# Editing an antibody against Streptococcus chorismate mutase

A glutamate sits midway along a helical stretch of Streptococcus chorismate mutase, between a leucine and a methionine. It offers an antibody both a charged tip to pair with and a short carbon stem to lean against. Here an antibody Fv covering that site is edited round by round, each time starting from the running best. The structures and binding outcomes are all model predictions, and experiments might show something different.

Target: MNLEQLRRELDFVDVQLVILLEKRMDLVNQIAAYKKREQIDVLNRKRETSILEMVSTNIQNTDYEKTILETFESIMTHSRLYQYQRLANDKD

Starting design: VH: EVQLVESGGGLVQPGGSLRLSCAASGFTLRYRIIHWVRQAPGQGLEWVAYIFAFVDSTSYADSVKGRFTISADTSKNTAYLQMNSLRAEDTAVYYCARLPTAPNGIGRPTELKYWGQGTLVTVSS VL: DIQMTQSPSSLSASVGDRVTITCRASQSIGNDLAWYQQKPGKAPKLLIYSASTLQSGVPSRFSGSRSGTDFTLTISSLQPEDFATYYCQQYDVDTLPFTFGQGTKVEIK

Structure prediction before any mutation:
Amino acid sequence: MNLEQLRRELDFVDVQLVILLEKRMDLVNQIAAYKKREQIDVLNRKRETSILEMVSTNIQNTDYEKTILETFESIMTHSRLYQYQRLANDKD
Amino acid sequence: EVQLVESGGGLVQPGGSLRLSCAASGFTLRYRIIHWVRQAPGQGLEWVAYIFAFVDSTSYADSVKGRFTISADTSKNTAYLQMNSLRAEDTAVYYCARLPTAPNGIGRPTELKYWGQGTLVTVSS
Amino acid sequence: DIQMTQSPSSLSASVGDRVTITCRASQSIGNDLAWYQQKPGKAPKLLIYSASTLQSGVPSRFSGSRSGTDFTLTISSLQPEDFATYYCQQYDVDTLPFTFGQGTKVEIK
Repeated sequence: MNLEQLRRELDFVDVQLVILLEKRMDLVNQIAAYKKREQIDVLNRKRETSILEMVSTNIQNTDYEKTILETFESIMTHSRLYQYQRLANDKD
Repeated sequence: EVQLVESGGGLVQPGGSLRLSCAASGFTLRYRIIHWVRQAPGQGLEWVAYIFAFVDSTSYADSVKGRFTISADTSKNTAYLQMNSLRAEDTAVYYCARLPTAPNGIGRPTELKYWGQGTLVTVSS
Repeated sequence: DIQMTQSPSSLSASVGDRVTITCRASQSIGNDLAWYQQKPGKAPKLLIYSASTLQSGVPSRFSGSRSGTDFTLTISSLQPEDFATYYCQQYDVDTLPFTFGQGTKVEIK
């Protein structure tokens, strides 16, 4: 497979990742609304730990562990920042 | 091969301290949750604590909070359980383990669990 | 914390018998339940995870099922090596700490 073919396959994968990230953010929005209604703290360290372990156990190629885990931690960090921003905007 | 090897058990008086080690091989400990699970003689299994070194996340059972501290040295690929203010009811075989994590039924099949052989802690006058 | 109520505490059975062990969770845990076998002096051995998925290398006479918050381990035809203590364990991501049932000892009748 040449470089052009590899890049086309990567483009397809990246589009699927965007679609999944958007779906994930839709769920984050629903969780943020629930947390506002029930006055629940945005940060749940136990939940975030469990999610990252689930990510780790679903990685079959261990050469990718560091990269995938750091990427997923970044996704979760930005989701948490979004939830903080949403709750702050609604208070005022 | 994935292995977990506990060490550091022994006889200790009530109020004493002991440090257990869980040496891991065949995987990078930093990227996995390591659990401690104990079993008193003739009794069932009791979860004690976990550590996920990647994000420095720890949690403890209520029965050991404030007395036990779990830690890891990722350069040695080893987890530790520091046990202070030991009581007779802490007498048990202590296992370190990788346990199933949710949601396993949704993701890819993975190797789910490894247990060490256990190390005996006896708290007795 | 989620309470796991395992029953019976012990049972006596003969080789070839069908054996059923039950765990009930105090709240919904989905399929996040494992079954372990433990023989004296040994670490627990995983039999089943995700309520019904058989771990690699475990004989097919072992099976697991779920109905709501009730979980069942079945041994379809008990073998001599199956006399042991069995534990359930919940591992729902939202319910740390993980908790175990109190165990079921399967003994020779």

Numbering runs sequentially along each chain, with no antibody scheme. Binder residues carry VH or VL, and all others belong to the target.

The glutamate is E53, initially met by VH I33, VH F52 and VH T101. To one side, VH Y31 and VH F54 reach a second helix around L69. To the other, the third VL loop lies against K46, R47 and S50.

1. Q: Better, worse or tie: how is VH F54Y predicted to bind?

A: It is a tie, so the starting design stays. The phenylalanine rests against L52, L69, E70 and E73. Tyrosine keeps L69 and E73 and adds a hydrogen bond to the latter, but loses L52 and E70 as the pose shifts. The polar gain may roughly pay for the lost packing.

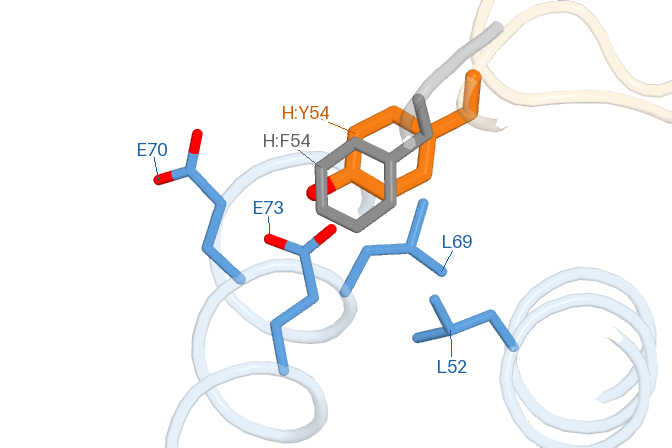
VH F54Y, with the old side chain in gray, the new one in orange and target L52, L69, E70 and E73 in blue. Here and below, any dashes link polar atoms that lie close in one sampled model; the text follows the consensus of the predictions, so the two can differ.

2. Q: Does VL V93Y outperform the running best in modelled binding?

A: No, they perform alike, and valine stays. Tyrosine keeps the contacts with R47 and S50, reaches I51 and adds a backbone hydrogen bond to S50. Meanwhile VH I33 leaves T49 and VL L96 leaves K46, which may cancel the benefit.

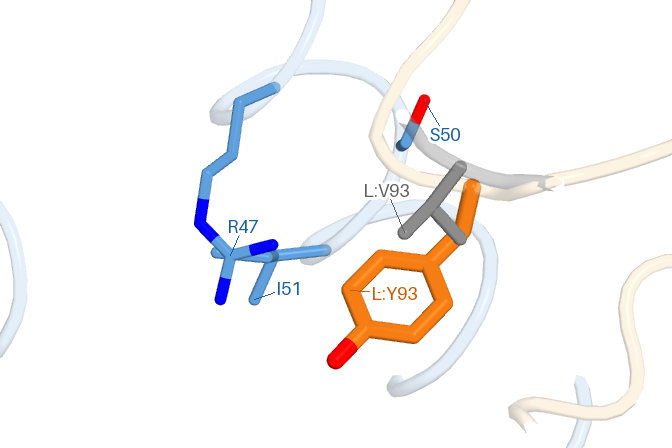
VL V93Y beside target R47, S50 and I51.

3. Q: Is VH Y31F with VH R32Q bad news for predicted binding?

A: Yes, it is bad news, and both are dropped. Beforehand, VH Y31 lies against E65, K66 and L69 with its backbone bonded to S56, while VH R32 bonds to S56 and touches T57. The edits remove a hydroxyl and a positive charge, but the variant cannot be placed reliably, so contacts cannot tell us which matters.

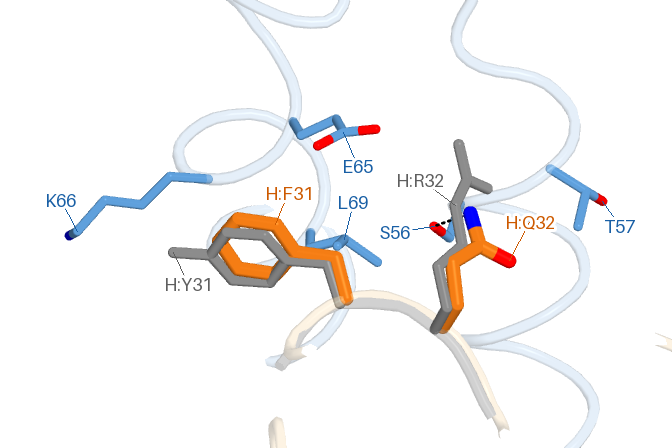
VH Y31F and VH R32Q with target S56, T57, E65, K66 and L69.

4. Q: Which tag fits the computed binding of VH T101Q with VH R108P: better, worse or tie?

A: Worse, by a wide margin, and neither is kept. VH T101 starts out hydrogen-bonded to E53, while VH R108 touches Q60 and bonds to N58 through its backbone. Proline restricts the backbone and lacks an amide hydrogen, so it could distort the loop. With paired edits and no dependable structure, that remains a guess.

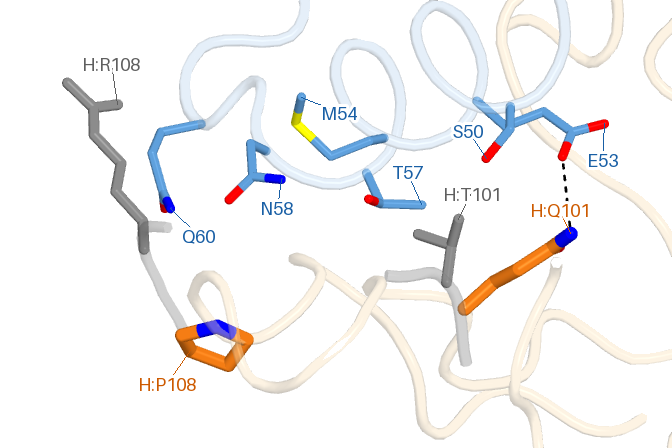
VH T101Q and VH R108P with target S50, E53, M54, T57, N58 and Q60.

5. Q: Is VH T101R with VL T95S expected to outperform the running best at binding?

A: Yes, it outperforms, and both edits carry forward. At VH 101, arginine trades the bond to E53 for one to the I59 backbone and lies along Q60. VL S95 makes a backbone hydrogen bond to K46, where threonine had no lasting contact. The pose shifts: the backbones of VH A102 and VH G107 now bond to T57 and N58 respectively, while VH R108 leaves N58 and comes near R47. A closer grip around the target's loop may explain the gain, though neither edit can be credited alone.

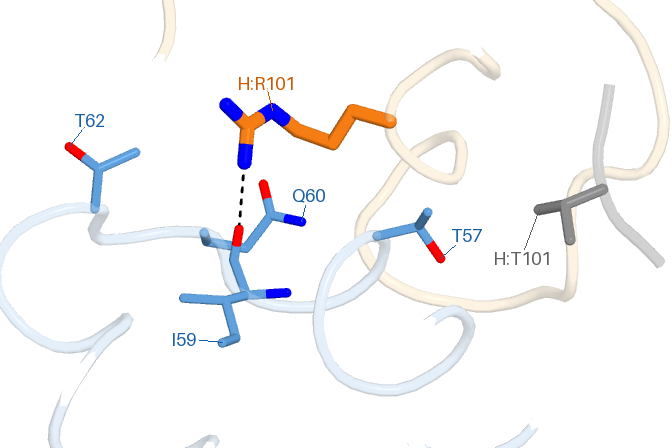
VH T101R near target T57, I59, Q60 and T62, with the old binder laid onto the new pose.

6. Q: Would VH R101Y with VL D94G be bad news for modelled binding?

A: Yes, it would, and the running best stands. Tyrosine settles against E53, M54 and T57 instead of I59 and Q60. The pose moves, and the backbone bonds from VH A102 and VH G107 disappear, a plausible cause of the decline. Glycine also removes the faint contacts of VL D94 with N44, K46 and R47, and may loosen its loop.

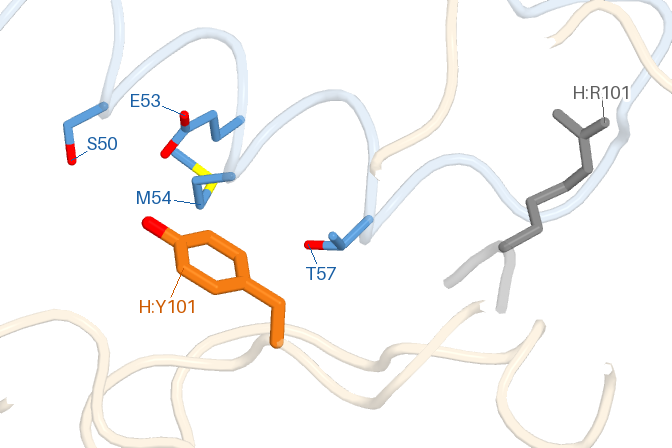
VH R101Y near target S50, E53, M54 and T57, with the old binder laid onto the new pose.

7. Q: Better, worse or tie: what is the binding prediction for VH Y31G with VH F54L?

A: Far worse, so both are discarded. The original rings share L69 and between them cover L52, E65, K66, E70 and E73. Glycine has no side chain, and leucine lacks a flat aromatic face. Losing that coverage probably hurts, although the variant's position is too uncertain to inspect.

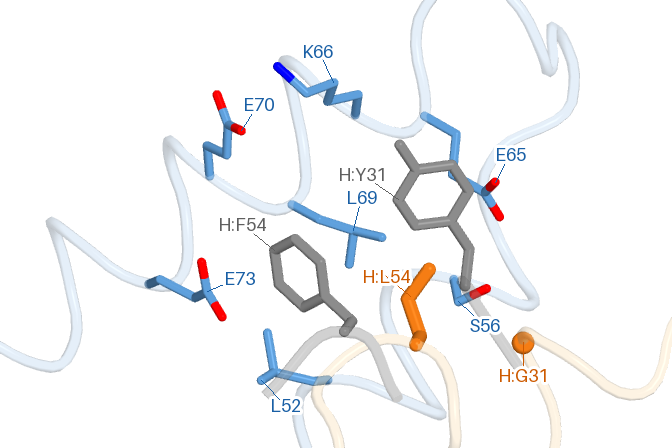
VH Y31G and VH F54L with target L52, S56, E65, K66, L69, E70 and E73.

8. Q: Does VL P97M outperform the running best in predicted binding?

A: Yes, by a large margin, and it becomes the running best. Neither proline nor methionine makes sustained contact with the target, so the effect appears indirect. On the other chain, VH R108 gains a salt bridge to E53. Replacing a rigid proline may let the neighboring loops settle differently, but the contacts do not show how.

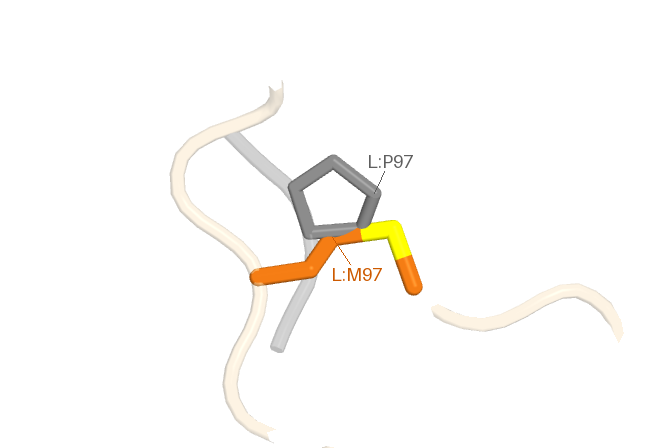
VL P97M, with no target residue close enough to draw.

9. Q: May I ask whether VH R108T with VL L96A is bad news for computed binding?

A: Yes, very bad news, and neither stays. By this round VH R108 pairs with E53, hydrogen-bonds to S50 and leans on M54, whereas threonine only grazes M54. VL L96 covers K46, T49 and S50, none of which alanine holds. Both replacements seem too short, though their shares of the loss are unknown.

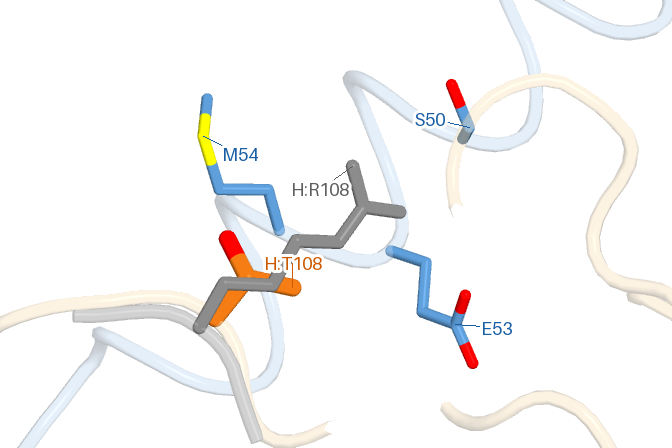
VH R108T beside target S50, E53 and M54.

10. Q: How should the predicted binding of VH Y31D be tagged: better, worse or tie?

A: Worse, so tyrosine remains. Aspartate still touches E65 and L69, but loses K66 and the backbone bond to S56. It also puts a negative charge beside the negative E65. Repulsion and reduced coverage probably both contribute.

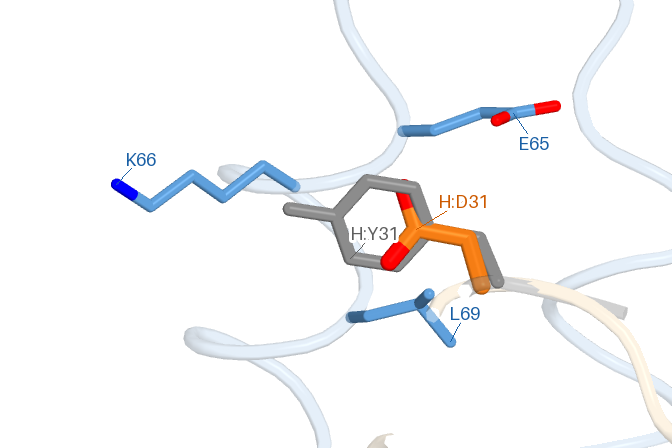
VH Y31D beside target E65, K66 and L69.

11. Q: Does VH V55E with VL L96Y beat the running best in modelled binding?

A: No, it falls far short and is set aside. Glutamate hydrogen-bonds to T49, where valine only skimmed T49, L52 and E73. Tyrosine keeps the leucine's partners and bonds to the backbones of K46 and S50. However, VH F52 and VH S57 lose their packing against T49. The larger polar groups may crowd this patch, and new hydrogen bonds need not repay the cost of shedding water.

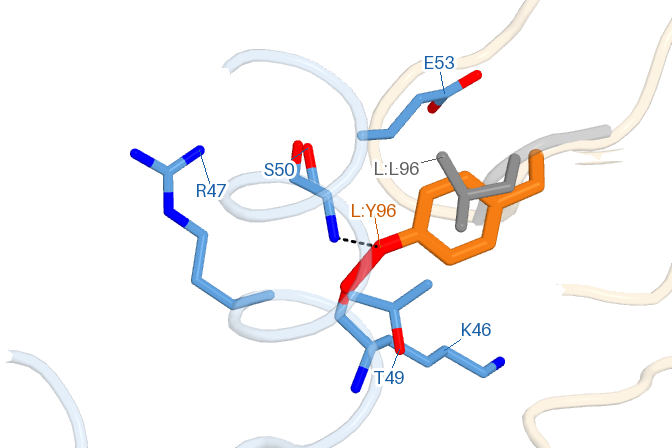
VL L96Y among target K46, R47, T49, S50 and E53.

12. Q: Is VH R101N with VL Y91D expected to be bad news for binding?

A: Yes, it is, and both are rejected. Asparagine gives up the arginine's hold on I59 and Q60 and merely brushes T57. Aspartate loses the hydrogen bond and packing between VL Y91 and E53, and the salt bridge from VH R108 to E53 goes too. An added acid may disturb that pairing, though this round alone cannot separate the edits.

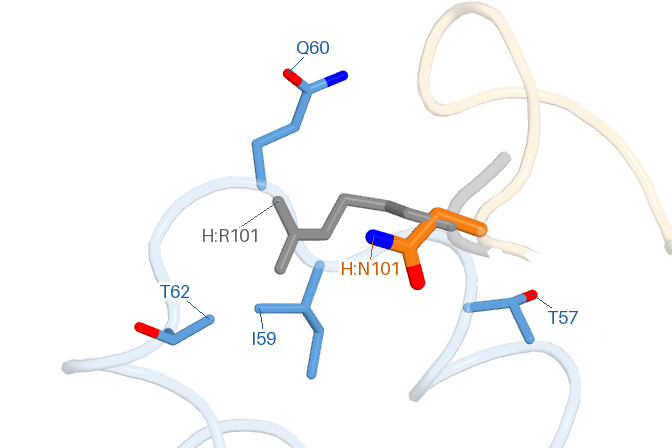
VH R101N near target T57, I59, Q60 and T62.

13. Q: Better, worse or tie: where does VL S95W land in computed binding?

A: It ties, and serine stays. Tryptophan lies against K46, which serine now hardly reaches, and VH Y50 gains a hydrogen bond to the same lysine. Extra contact with this flexible side chain appears to be worth little.

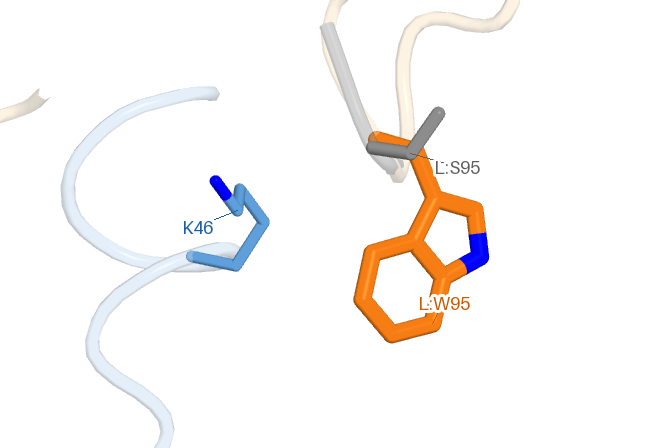
VL S95W beside target K46.

14. Q: Is VH G107N predicted to outperform the running best at binding?

A: No, they perform alike, and glycine is retained. The hydrogen bond to N58 comes from the backbone and survives the edit, which probably explains the tolerance. VH R101 loses its bond to I59 and VH A102 its packing against N58, at no evident net cost.

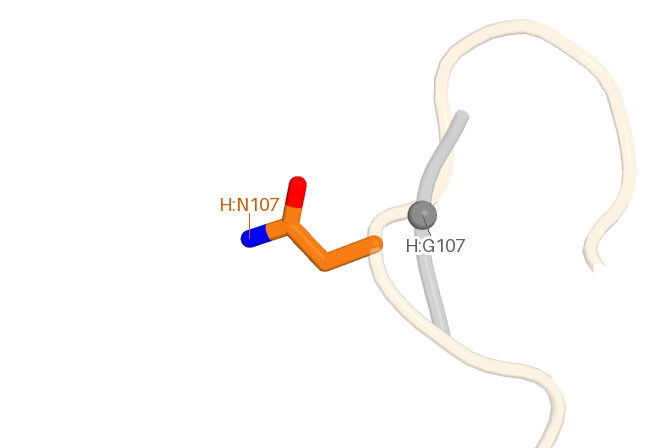
VH G107N, with no target residue near enough to show.

15. Q: Is VH R101N on its own bad news for modelled binding?

A: No, it is neither good nor bad, and arginine stays. The I59 bond and Q60 packing give way to glancing contacts with S56, T57 and I59, and VH Y31 loses its backbone bond to S56. The arginine therefore looks dispensable here, which points to VL Y91D as the likely problem in round 12.

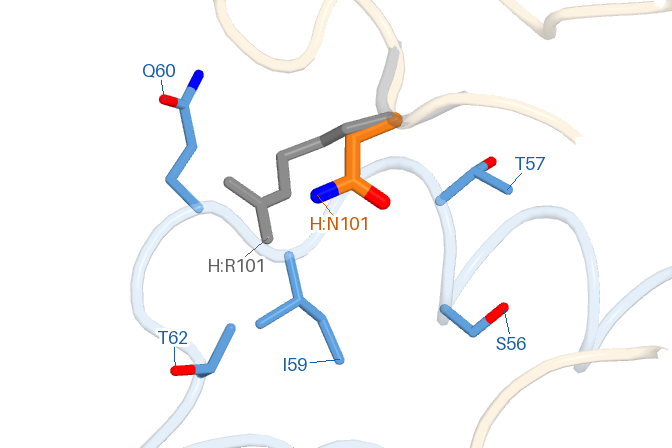
VH R101N near target S56, T57, I59, Q60 and T62.

16. Q: Which tag suits the predicted binding of VH P100G with VH R108Y: better, worse or tie?

A: A tie, leaving the running best unchanged. Either residue at VH 100 only grazes T57. Tyrosine at VH 108 gives up the salt bridge but hydrogen-bonds to S50 and E53, keeps M54 and removes a positive charge near R47. Set beside round 9, this suggests that reach and hydrogen bonding matter more here than charge, although the glycine may help the ring fit.

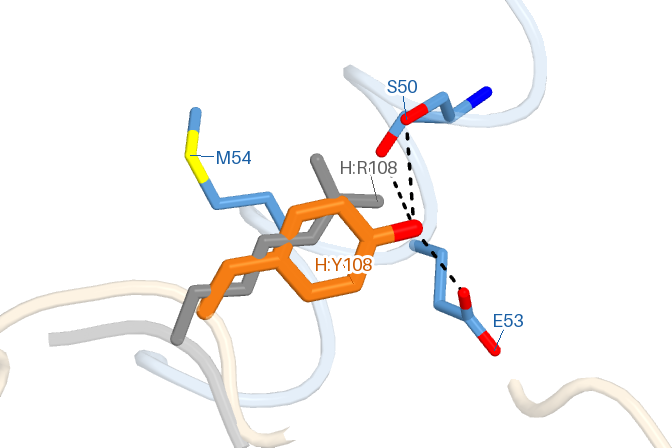
VH R108Y beside target S50, E53 and M54.

The overall best is the design from round 8. It carries VH T101R, VL T95S and VL P97M, has a confidently modelled interface, and is predicted to bind far better than the start.

Final design: VH: EVQLVESGGGLVQPGGSLRLSCAASGFTLRYRIIHWVRQAPGQGLEWVAYIFAFVDSTSYADSVKGRFTISADTSKNTAYLQMNSLRAEDTAVYYCARLPRAPNGIGRPTELKYWGQGTLVTVSS VL: DIQMTQSPSSLSASVGDRVTITCRASQSIGNDLAWYQQKPGKAPKLLIYSASTLQSGVPSRFSGSRSGTDFTLTISSLQPEDFATYYCQQYDVDSLMFTFGQGTKVEIK

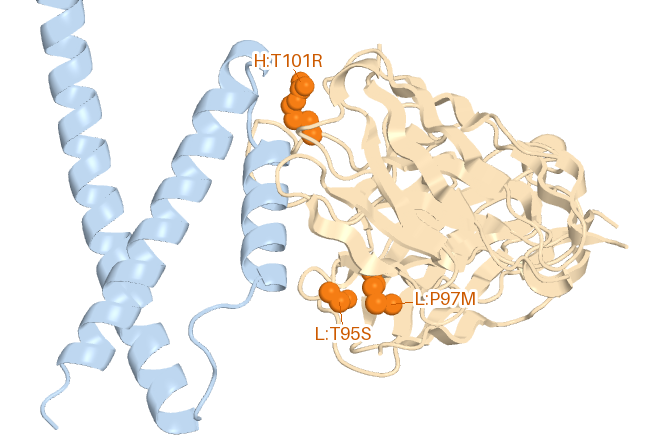
The whole final complex, with the target in pale blue, the binder in pale orange and the side chains that differ from the start as orange spheres.

What does this target want? Around E53, the predictions favor long side chains that donate hydrogen bonds: tyrosine at VL 91 and arginine at VH 108, where tyrosine also serves alongside VH P100G. Around L52 and L69 they favor aromatic rings, with tyrosine at VH 31 and phenylalanine or tyrosine at VH 54. Near T49 they favor keeping the fit of VH F52, VH S57 and the medium-sized, nonpolar VL L96.

The third VH loop holds T57 and N58 largely through its backbone, and both VH 101 and VH 107 tolerate asparagine. Away from direct contact, methionine is strongly favored over proline at VL 97.

The predictions argue against an acid at VH 31 near E65, and probably at VL 91 near E53. On the less certain evidence of paired edits, they also discourage threonine or proline at VH 108, alanine or tyrosine at VL 96, glutamate at VH 55, and removing the rings at VH 31 and VH 54 together.